Biochemist: The target is hydroxyisourate hydrolase from Hyphomicrobiales, possibly one domain of it, and the binder is a nanobody.

Target: MPGISIHAVDIGRGAAAKGLRVRVDRIGDETSTFVADGLVGANGLVNAAALGGVMPSGVYEATFYIGEYLAAGGTTPTFLDIVPFRFAINDPESHCHLPFKFTPYGFSCFRGAE

Starting nanobody: QVQLQESGGGLVQAGGSLRLSCAASGTISRINIMGWYRQAPGKEREFVATIDEGGIAIYADSVKGRFTISRDNAKNTVYLQMNSLKPEDTAVYYCAVYVRNNVLRRYWGQGTQVTVSS

Where is the site?

Structural biologist: It spans strands bearing the target's R21, R23, D37, L39, Y65 and I82, a helix with E68, A71 and A72, and loop residue D81. Both chains are numbered sequentially, without antibody conventions. Every structure and binding effect here is a computed estimate, not a measurement.

Biochemist: Changes always name nanobody residues, and their partners are the target's. R30 in CDR1 rests on F34 near R23, T50 in CDR2 hydrogen-bonds to R21 and E68, and R106 in CDR3 pairs with D81. Would R30P, T50L and R106G mature affinity?

Structural biologist: No, predicted affinity erodes sharply, and no reliable pose emerges. Leucine cannot replace threonine's hydrogen bonds, though any of the three could be responsible.

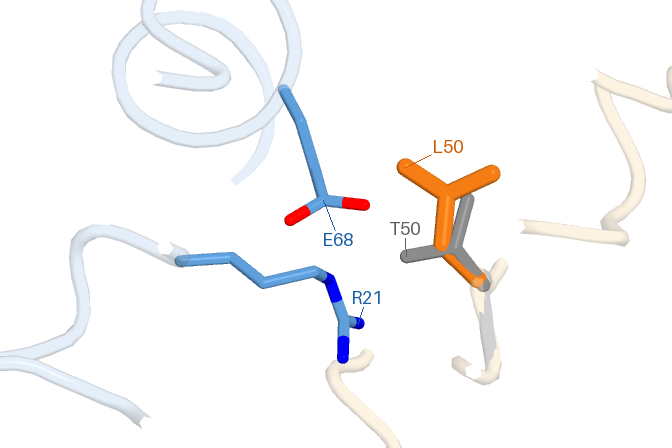
T50L near R21 and E68, overlaid on the earlier pose, with the old side chain gray, the new one orange and target residues blue. The close-ups each come from a single predicted structure, whose polar contacts are dashed; the description keeps to bonds found in a majority of the models.

Biochemist: In CDR2, I56 lies against L39, its backbone bonded to R21, which A57 grazes. Do I56E and A57Y make a better binder?

Structural biologist: No, a much worse one in the model. E56 still meets L39 but loses the backbone bond, and Y57 finds no lasting partner. A carboxylate probably suits that leucine poorly.

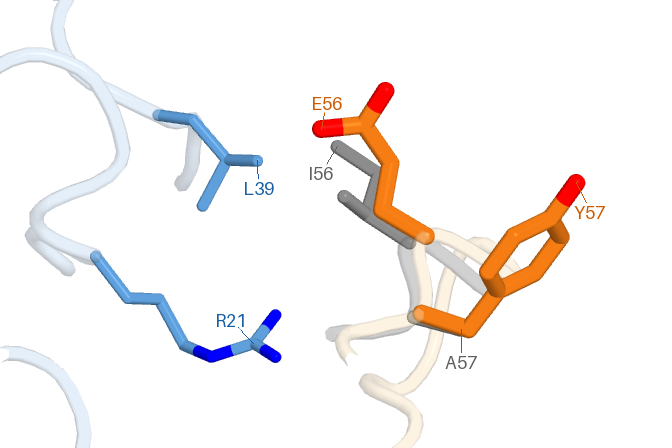
I56E and A57Y with the target's R21 and L39.

Biochemist: In CDR3, Y98 sits on Y65 and I82 and hydrogen-bonds to D81, while R100 pairs with E61 near R86. What do Y98K and R100T do to affinity?

Structural biologist: They lower it greatly, as predicted. K98 forms a salt bridge with D81 and keeps I82 but leaves Y65, while T100 holds nothing. The new charge pair may not repay losing the ring.

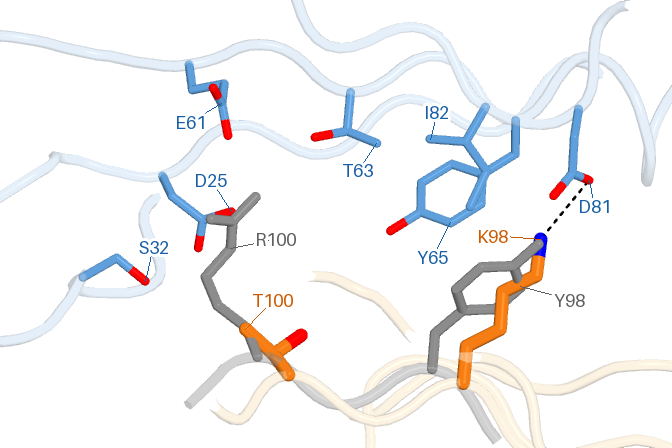
Y98K and R100T with the target's E61, Y65, D81 and I82.

Biochemist: Is binding enhanced by Y59S, where CDR2 brushes A72, plus Y98G, which removes that same ring?

Structural biologist: No, modelled binding is greatly diminished. S59 still brushes A72, but G98 makes no stable contact, so the missing tyrosine is the likelier cause.

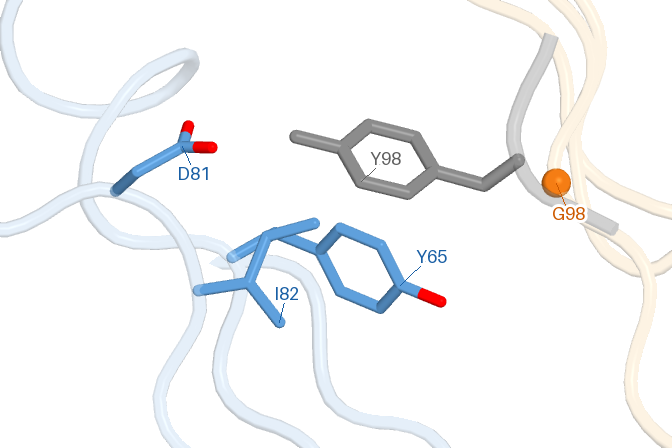
Y98G with the target's Y65, D81 and I82.

Biochemist: N32 in CDR1 leans on R23 and hydrogen-bonds to Y65, and R30 rests on F34. Statement: R30Q with N32V would impair recognition. True?

Structural biologist: True, predicted recognition suffers. Q30 bonds to R23 and V32 stays against it, but the F34 contact and Y65 bond disappear. Y98 also loses Y65 and D81, which may contribute.

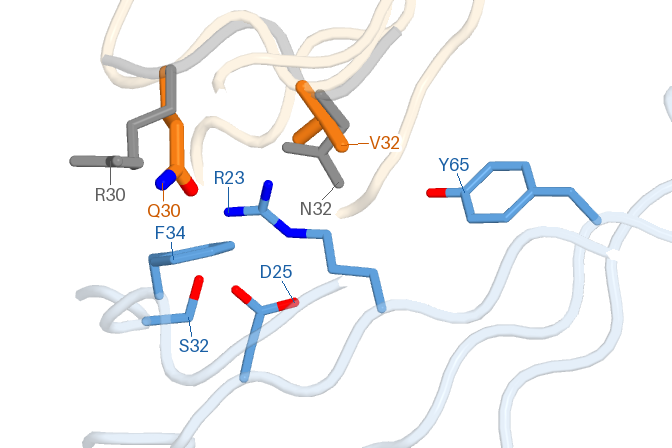
R30Q and N32V with the target's R23, F34 and Y65.

Biochemist: T50 bonds to R21 and E68, I58 in CDR2 covers both plus L39, and L104 in CDR3 meets I82. Is the T50I, I58A, L104P variant better, worse or the same as the running best?

Structural biologist: Far worse by prediction, with no dependable pose. Losing a hydroxyl, shrinking a side chain and constraining the backbone could each hurt.

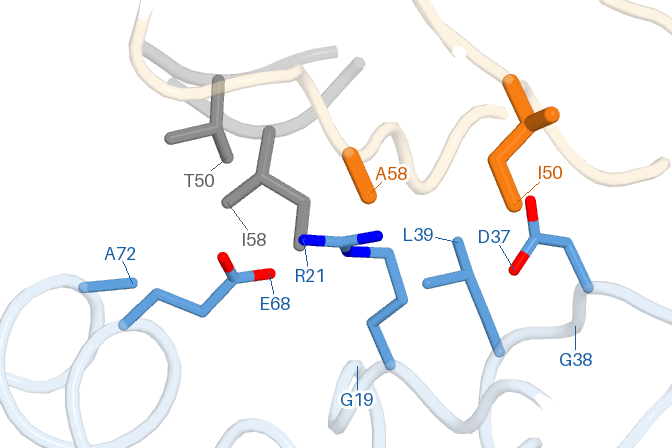
I58A and T50I with the target's R21, L39 and E68.

Biochemist: I33 in CDR1 nestles against R21 and Y65, and R30 against F34. Would R30F with I33M count as affinity maturation?

Structural biologist: No, computed affinity erodes. M33 keeps both partners, but F30 only skims R23. Lost contact with F34 could matter, as could Y98 dropping its bond to D81.

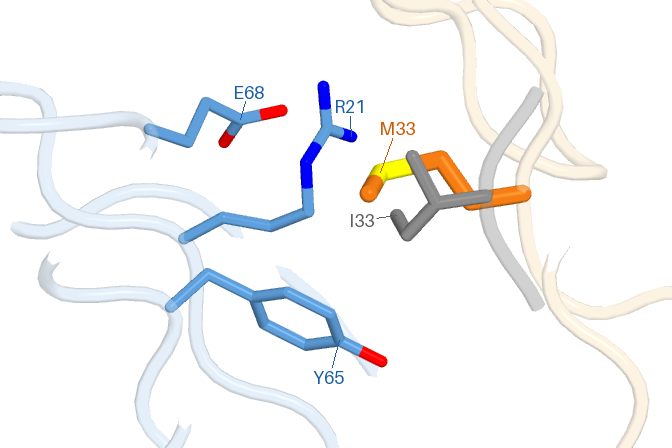
I33M with the target's R21, Y65 and E68.

Biochemist: Do T50G and R100H, at the residues holding R21, E68 and E61, improve the binder?

Structural biologist: No, it is predicted to be much worse. H100 bonds to S32 and E61 and meets D25, but G50 scarcely reaches R21 or E68. Every replacement of T50 so far removes its hydroxyl, which suggests that group matters.

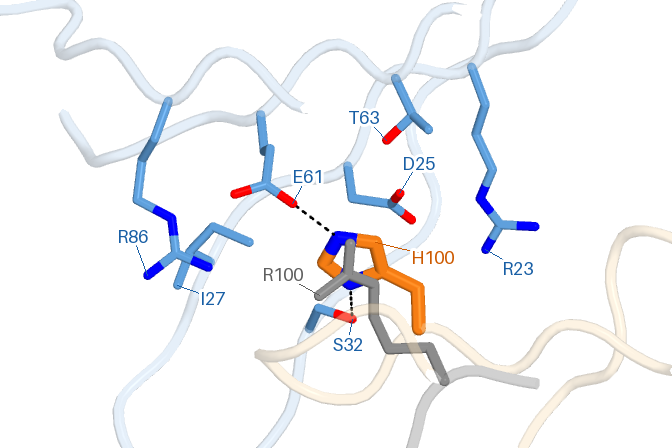
R100H with the target's D25, S32 and E61.

Biochemist: E53 in CDR2 forms a salt bridge with R23, and L104 touches I82. How do E53D and L104D affect affinity?

Structural biologist: They lower it in the model. The shorter D53 loses R23 and sits near the like-charged D37. D104 bonds to Y65 but puts charge against nonpolar I82. Both look unfavorable.

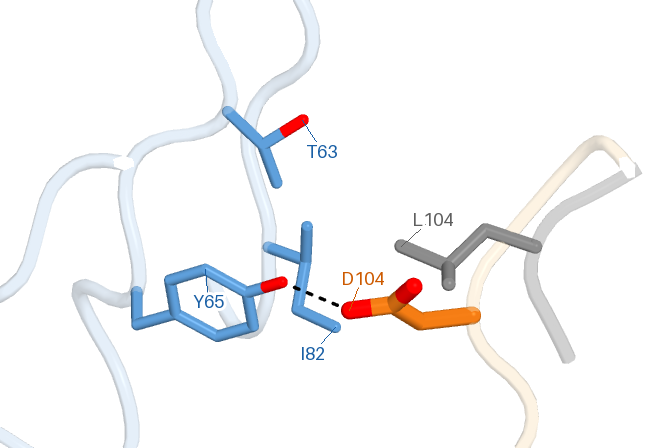
L104D with the target's T63, Y65 and I82.

Biochemist: I33 contacts R21 and Y65, L104 contacts I82, and R106 pairs with D81. Do I33L, L104R and R106H enhance binding?

Structural biologist: No, expected binding falls steeply, and the pose is uncertain. Charge beside I82 is again a suspect, but it isn't isolated.

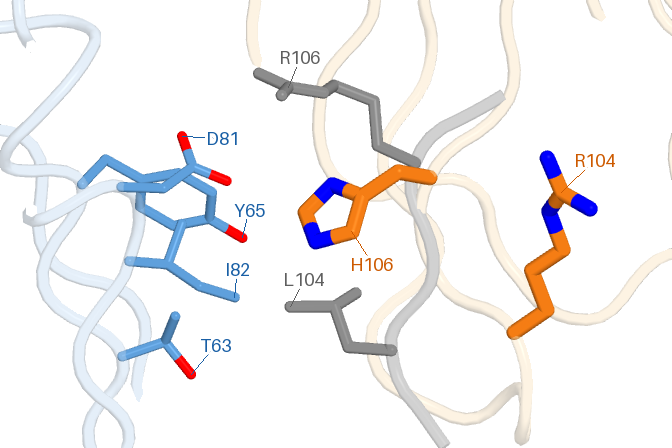
R106H and L104R near the target's D81 and I82, overlaid on the earlier pose.

Biochemist: D52 in CDR2 pairs with R21 but lies against D37, and R106 pairs with D81. Statement: D52E with R106N would impair recognition. True?

Structural biologist: True, severely, the model suggests, and it finds no trustworthy pose. A longer acid might crowd the space while still repelling D37, although R106N could contribute.

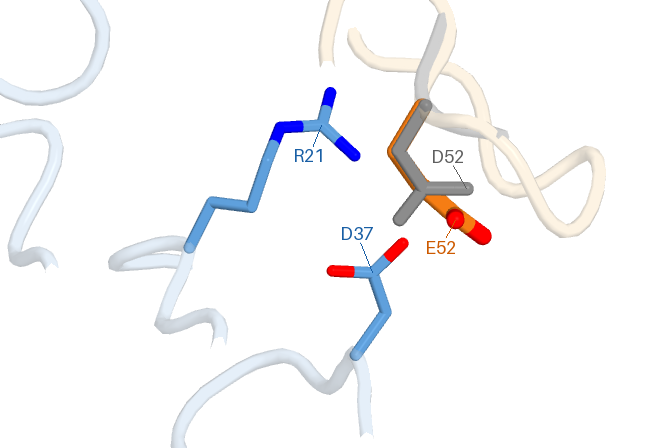
D52E near the target's R21 and D37, overlaid on the earlier pose.

Biochemist: N32 touches R23 and bonds to Y65, while L104 touches I82. Is the N32I, L104I variant better, worse or the same?

Structural biologist: Better, by prediction, so it becomes the running best. I32 keeps R23 without the Y65 bond, I104 keeps I82, and Y98 now also presses on D81. The branched side chains may fit more snugly, but the contacts don't clearly explain the gain.

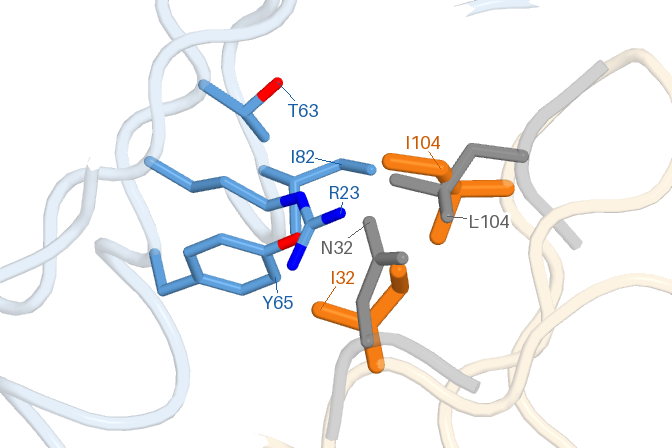
L104I and N32I with the target's R23, Y65 and I82.

Biochemist: In that design, I58 touches L39 and E68, and R100 pairs with D25 and E61. Would I58V with R100K mature affinity?

Structural biologist: No, predicted affinity erodes. Both keep those partners, but Y98 loses Y65 and its D81 bond, and framework E44 releases T76. The cost may be indirect.

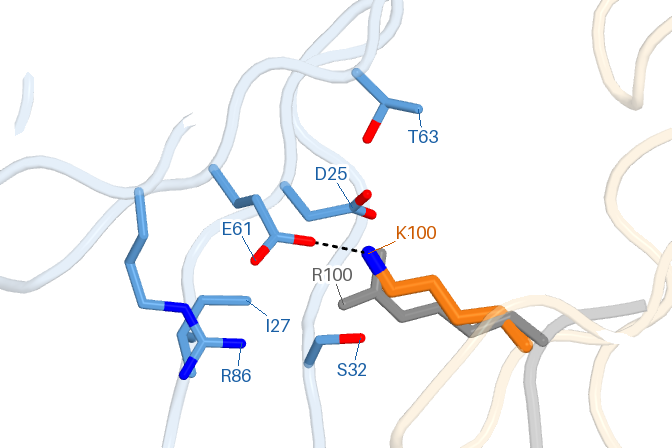
R100K with the target's D25 and E61.

Biochemist: I32 rests on R23, and R100 holds those two acids. Do I32L and R100E make a better binder?

Structural biologist: No, a worse one as modelled. L32 only grazes R23 and Y65, and E100 has no steady partner, plausibly because D25 and E61 repel it.

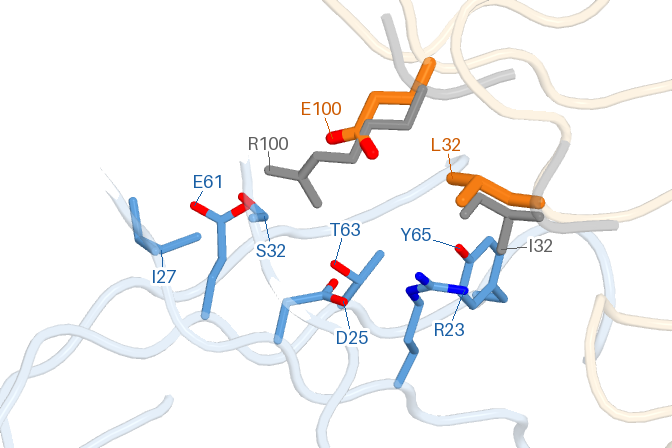
R100E and I32L with the target's R23, D25, E61 and Y65.

Biochemist: N102 in CDR3 has no regular partner. What does N102L do to affinity alongside R100K, at the residue bridging D25 and E61?

Structural biologist: The pair lowers predicted affinity. L102 reaches D29, E30, T31 and R86, while K100 keeps its salt bridge only with E61. Y98 again leaves Y65 and I58 leaves L39, perhaps outweighing the new contacts.

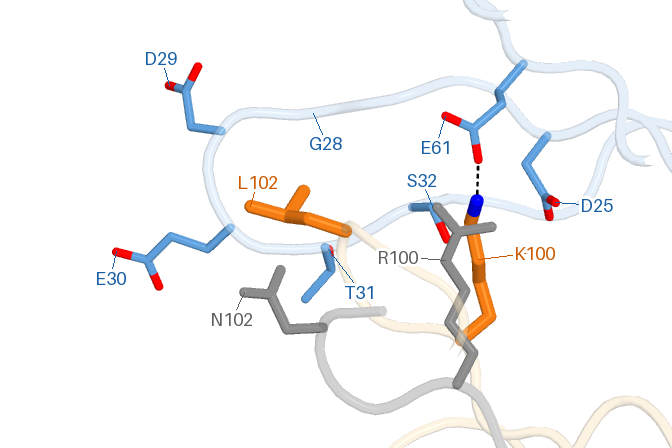
R100K and N102L with the target's D25, D29, E30, T31 and E61.

Biochemist: R30 sits near R23, and R100 still pairs with D25 and E61. Is binding enhanced by R30V with R100W?

Structural biologist: No, computed binding is heavily diminished, without a credible pose. Tryptophan may be too bulky for that polar patch, though R30V could share the blame.

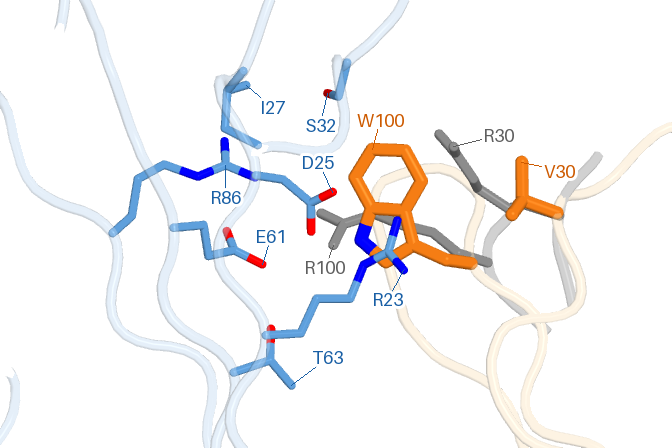
R100W and R30V with the target's R23, D25 and E61.

Biochemist: In CDR2, I51 hardly touches R21, while D52 pairs with it beside D37. Statement: I51L with D52S would impair recognition. True?

Structural biologist: Not true; predicted recognition improves, and this becomes the running best. L51 remains marginal, while S52 hydrogen-bonds to both R21 and D37. A small neutral hydroxyl probably serves both charges without an acid's repulsion, though the changes aren't separated.

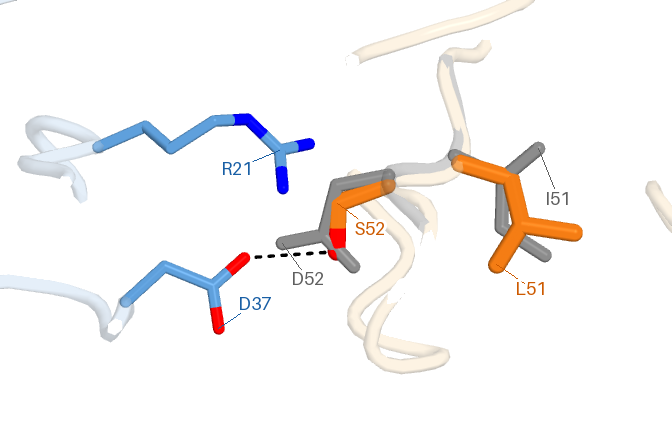
D52S and I51L with the target's R21 and D37.

Biochemist: I58 now touches R21 and L39, and N101 in CDR3 has no stable partner. How does the I58V, N101T variant compare with the running best?

Structural biologist: About the same in the model, so neither change is kept. V58 touches L39 and E68, and T101's backbone bonds to S32, but S52 loses its R21 bond. Gains and losses may cancel. Valine seems tolerable, casting more suspicion on R100K in their earlier pairing.

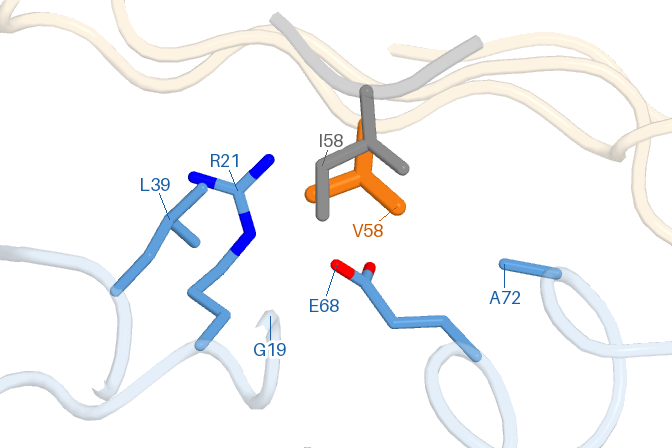
I58V with the target's R21, L39 and E68.

Biochemist: I32 rests on R23, R100 pairs with D25 and E61 near R86, and R106 pairs with D81. Would I32N, R100Q and R106K mature affinity?

Structural biologist: Yes, predicted affinity matures, and all three are kept. N32 hydrogen-bonds to R23 and Y65, Q100 bonds to S32, and K106 hardly reaches D81. Those salt bridges seem dispensable here. The new bonds and relief from R86's like charge may compensate, but no single change earns the credit.

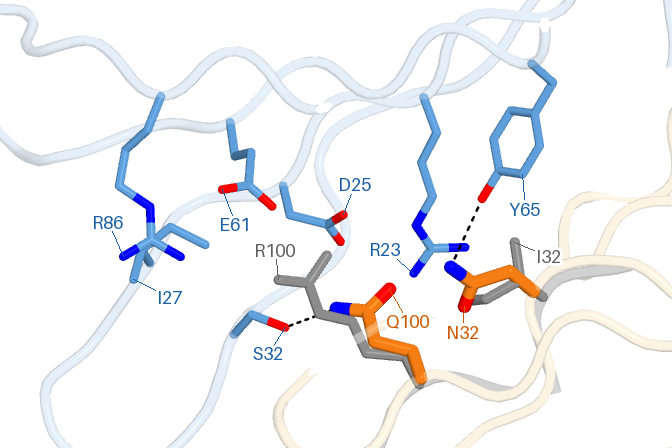
R100Q and I32N with the target's R23, S32, Y65 and R86.

Biochemist: Which design is best overall?

Structural biologist: That last one, carrying I51L, D52S, R100Q, L104I and R106K, with N32 restored. It has a confident modelled interface and is predicted to bind far better than the start.

Final nanobody: QVQLQESGGGLVQAGGSLRLSCAASGTISRINIMGWYRQAPGKEREFVATLSEGGIAIYADSVKGRFTISRDNAKNTVYLQMNSLKPEDTAVYYCAVYVQNNVIRKYWGQGTQVTVSS

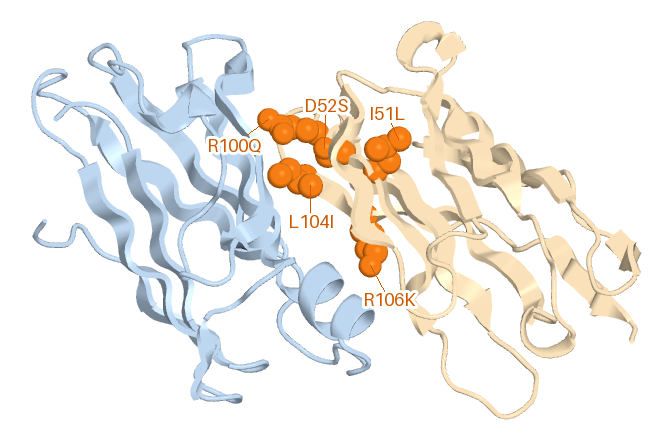
The final complex, target pale blue and nanobody pale orange, with side chains that differ from the start as orange spheres.

Biochemist: What does this target want from a binder?

Structural biologist: The predictions favor small hydroxyls at nanobody positions 50 and 52, bonding to the target's R21, E68 and D37, with nonpolar I33, I56 and I58 covering R21, Y65 and L39. The target's R23 suits the binder's E53 and N32, and framework F47 rests on the helix at A71 and A72. In CDR3, they favor tyrosine at 98 against Y65, D81 and I82, isoleucine at 104 against I82, and neutral glutamine at 100.

They disfavor losing T50's hydroxyl or Y98's ring, placing charge against L39 or I82, crowding acids near D37, and putting tryptophan or glutamate at 100. Since every variant combines changes, each single-position preference remains an inference.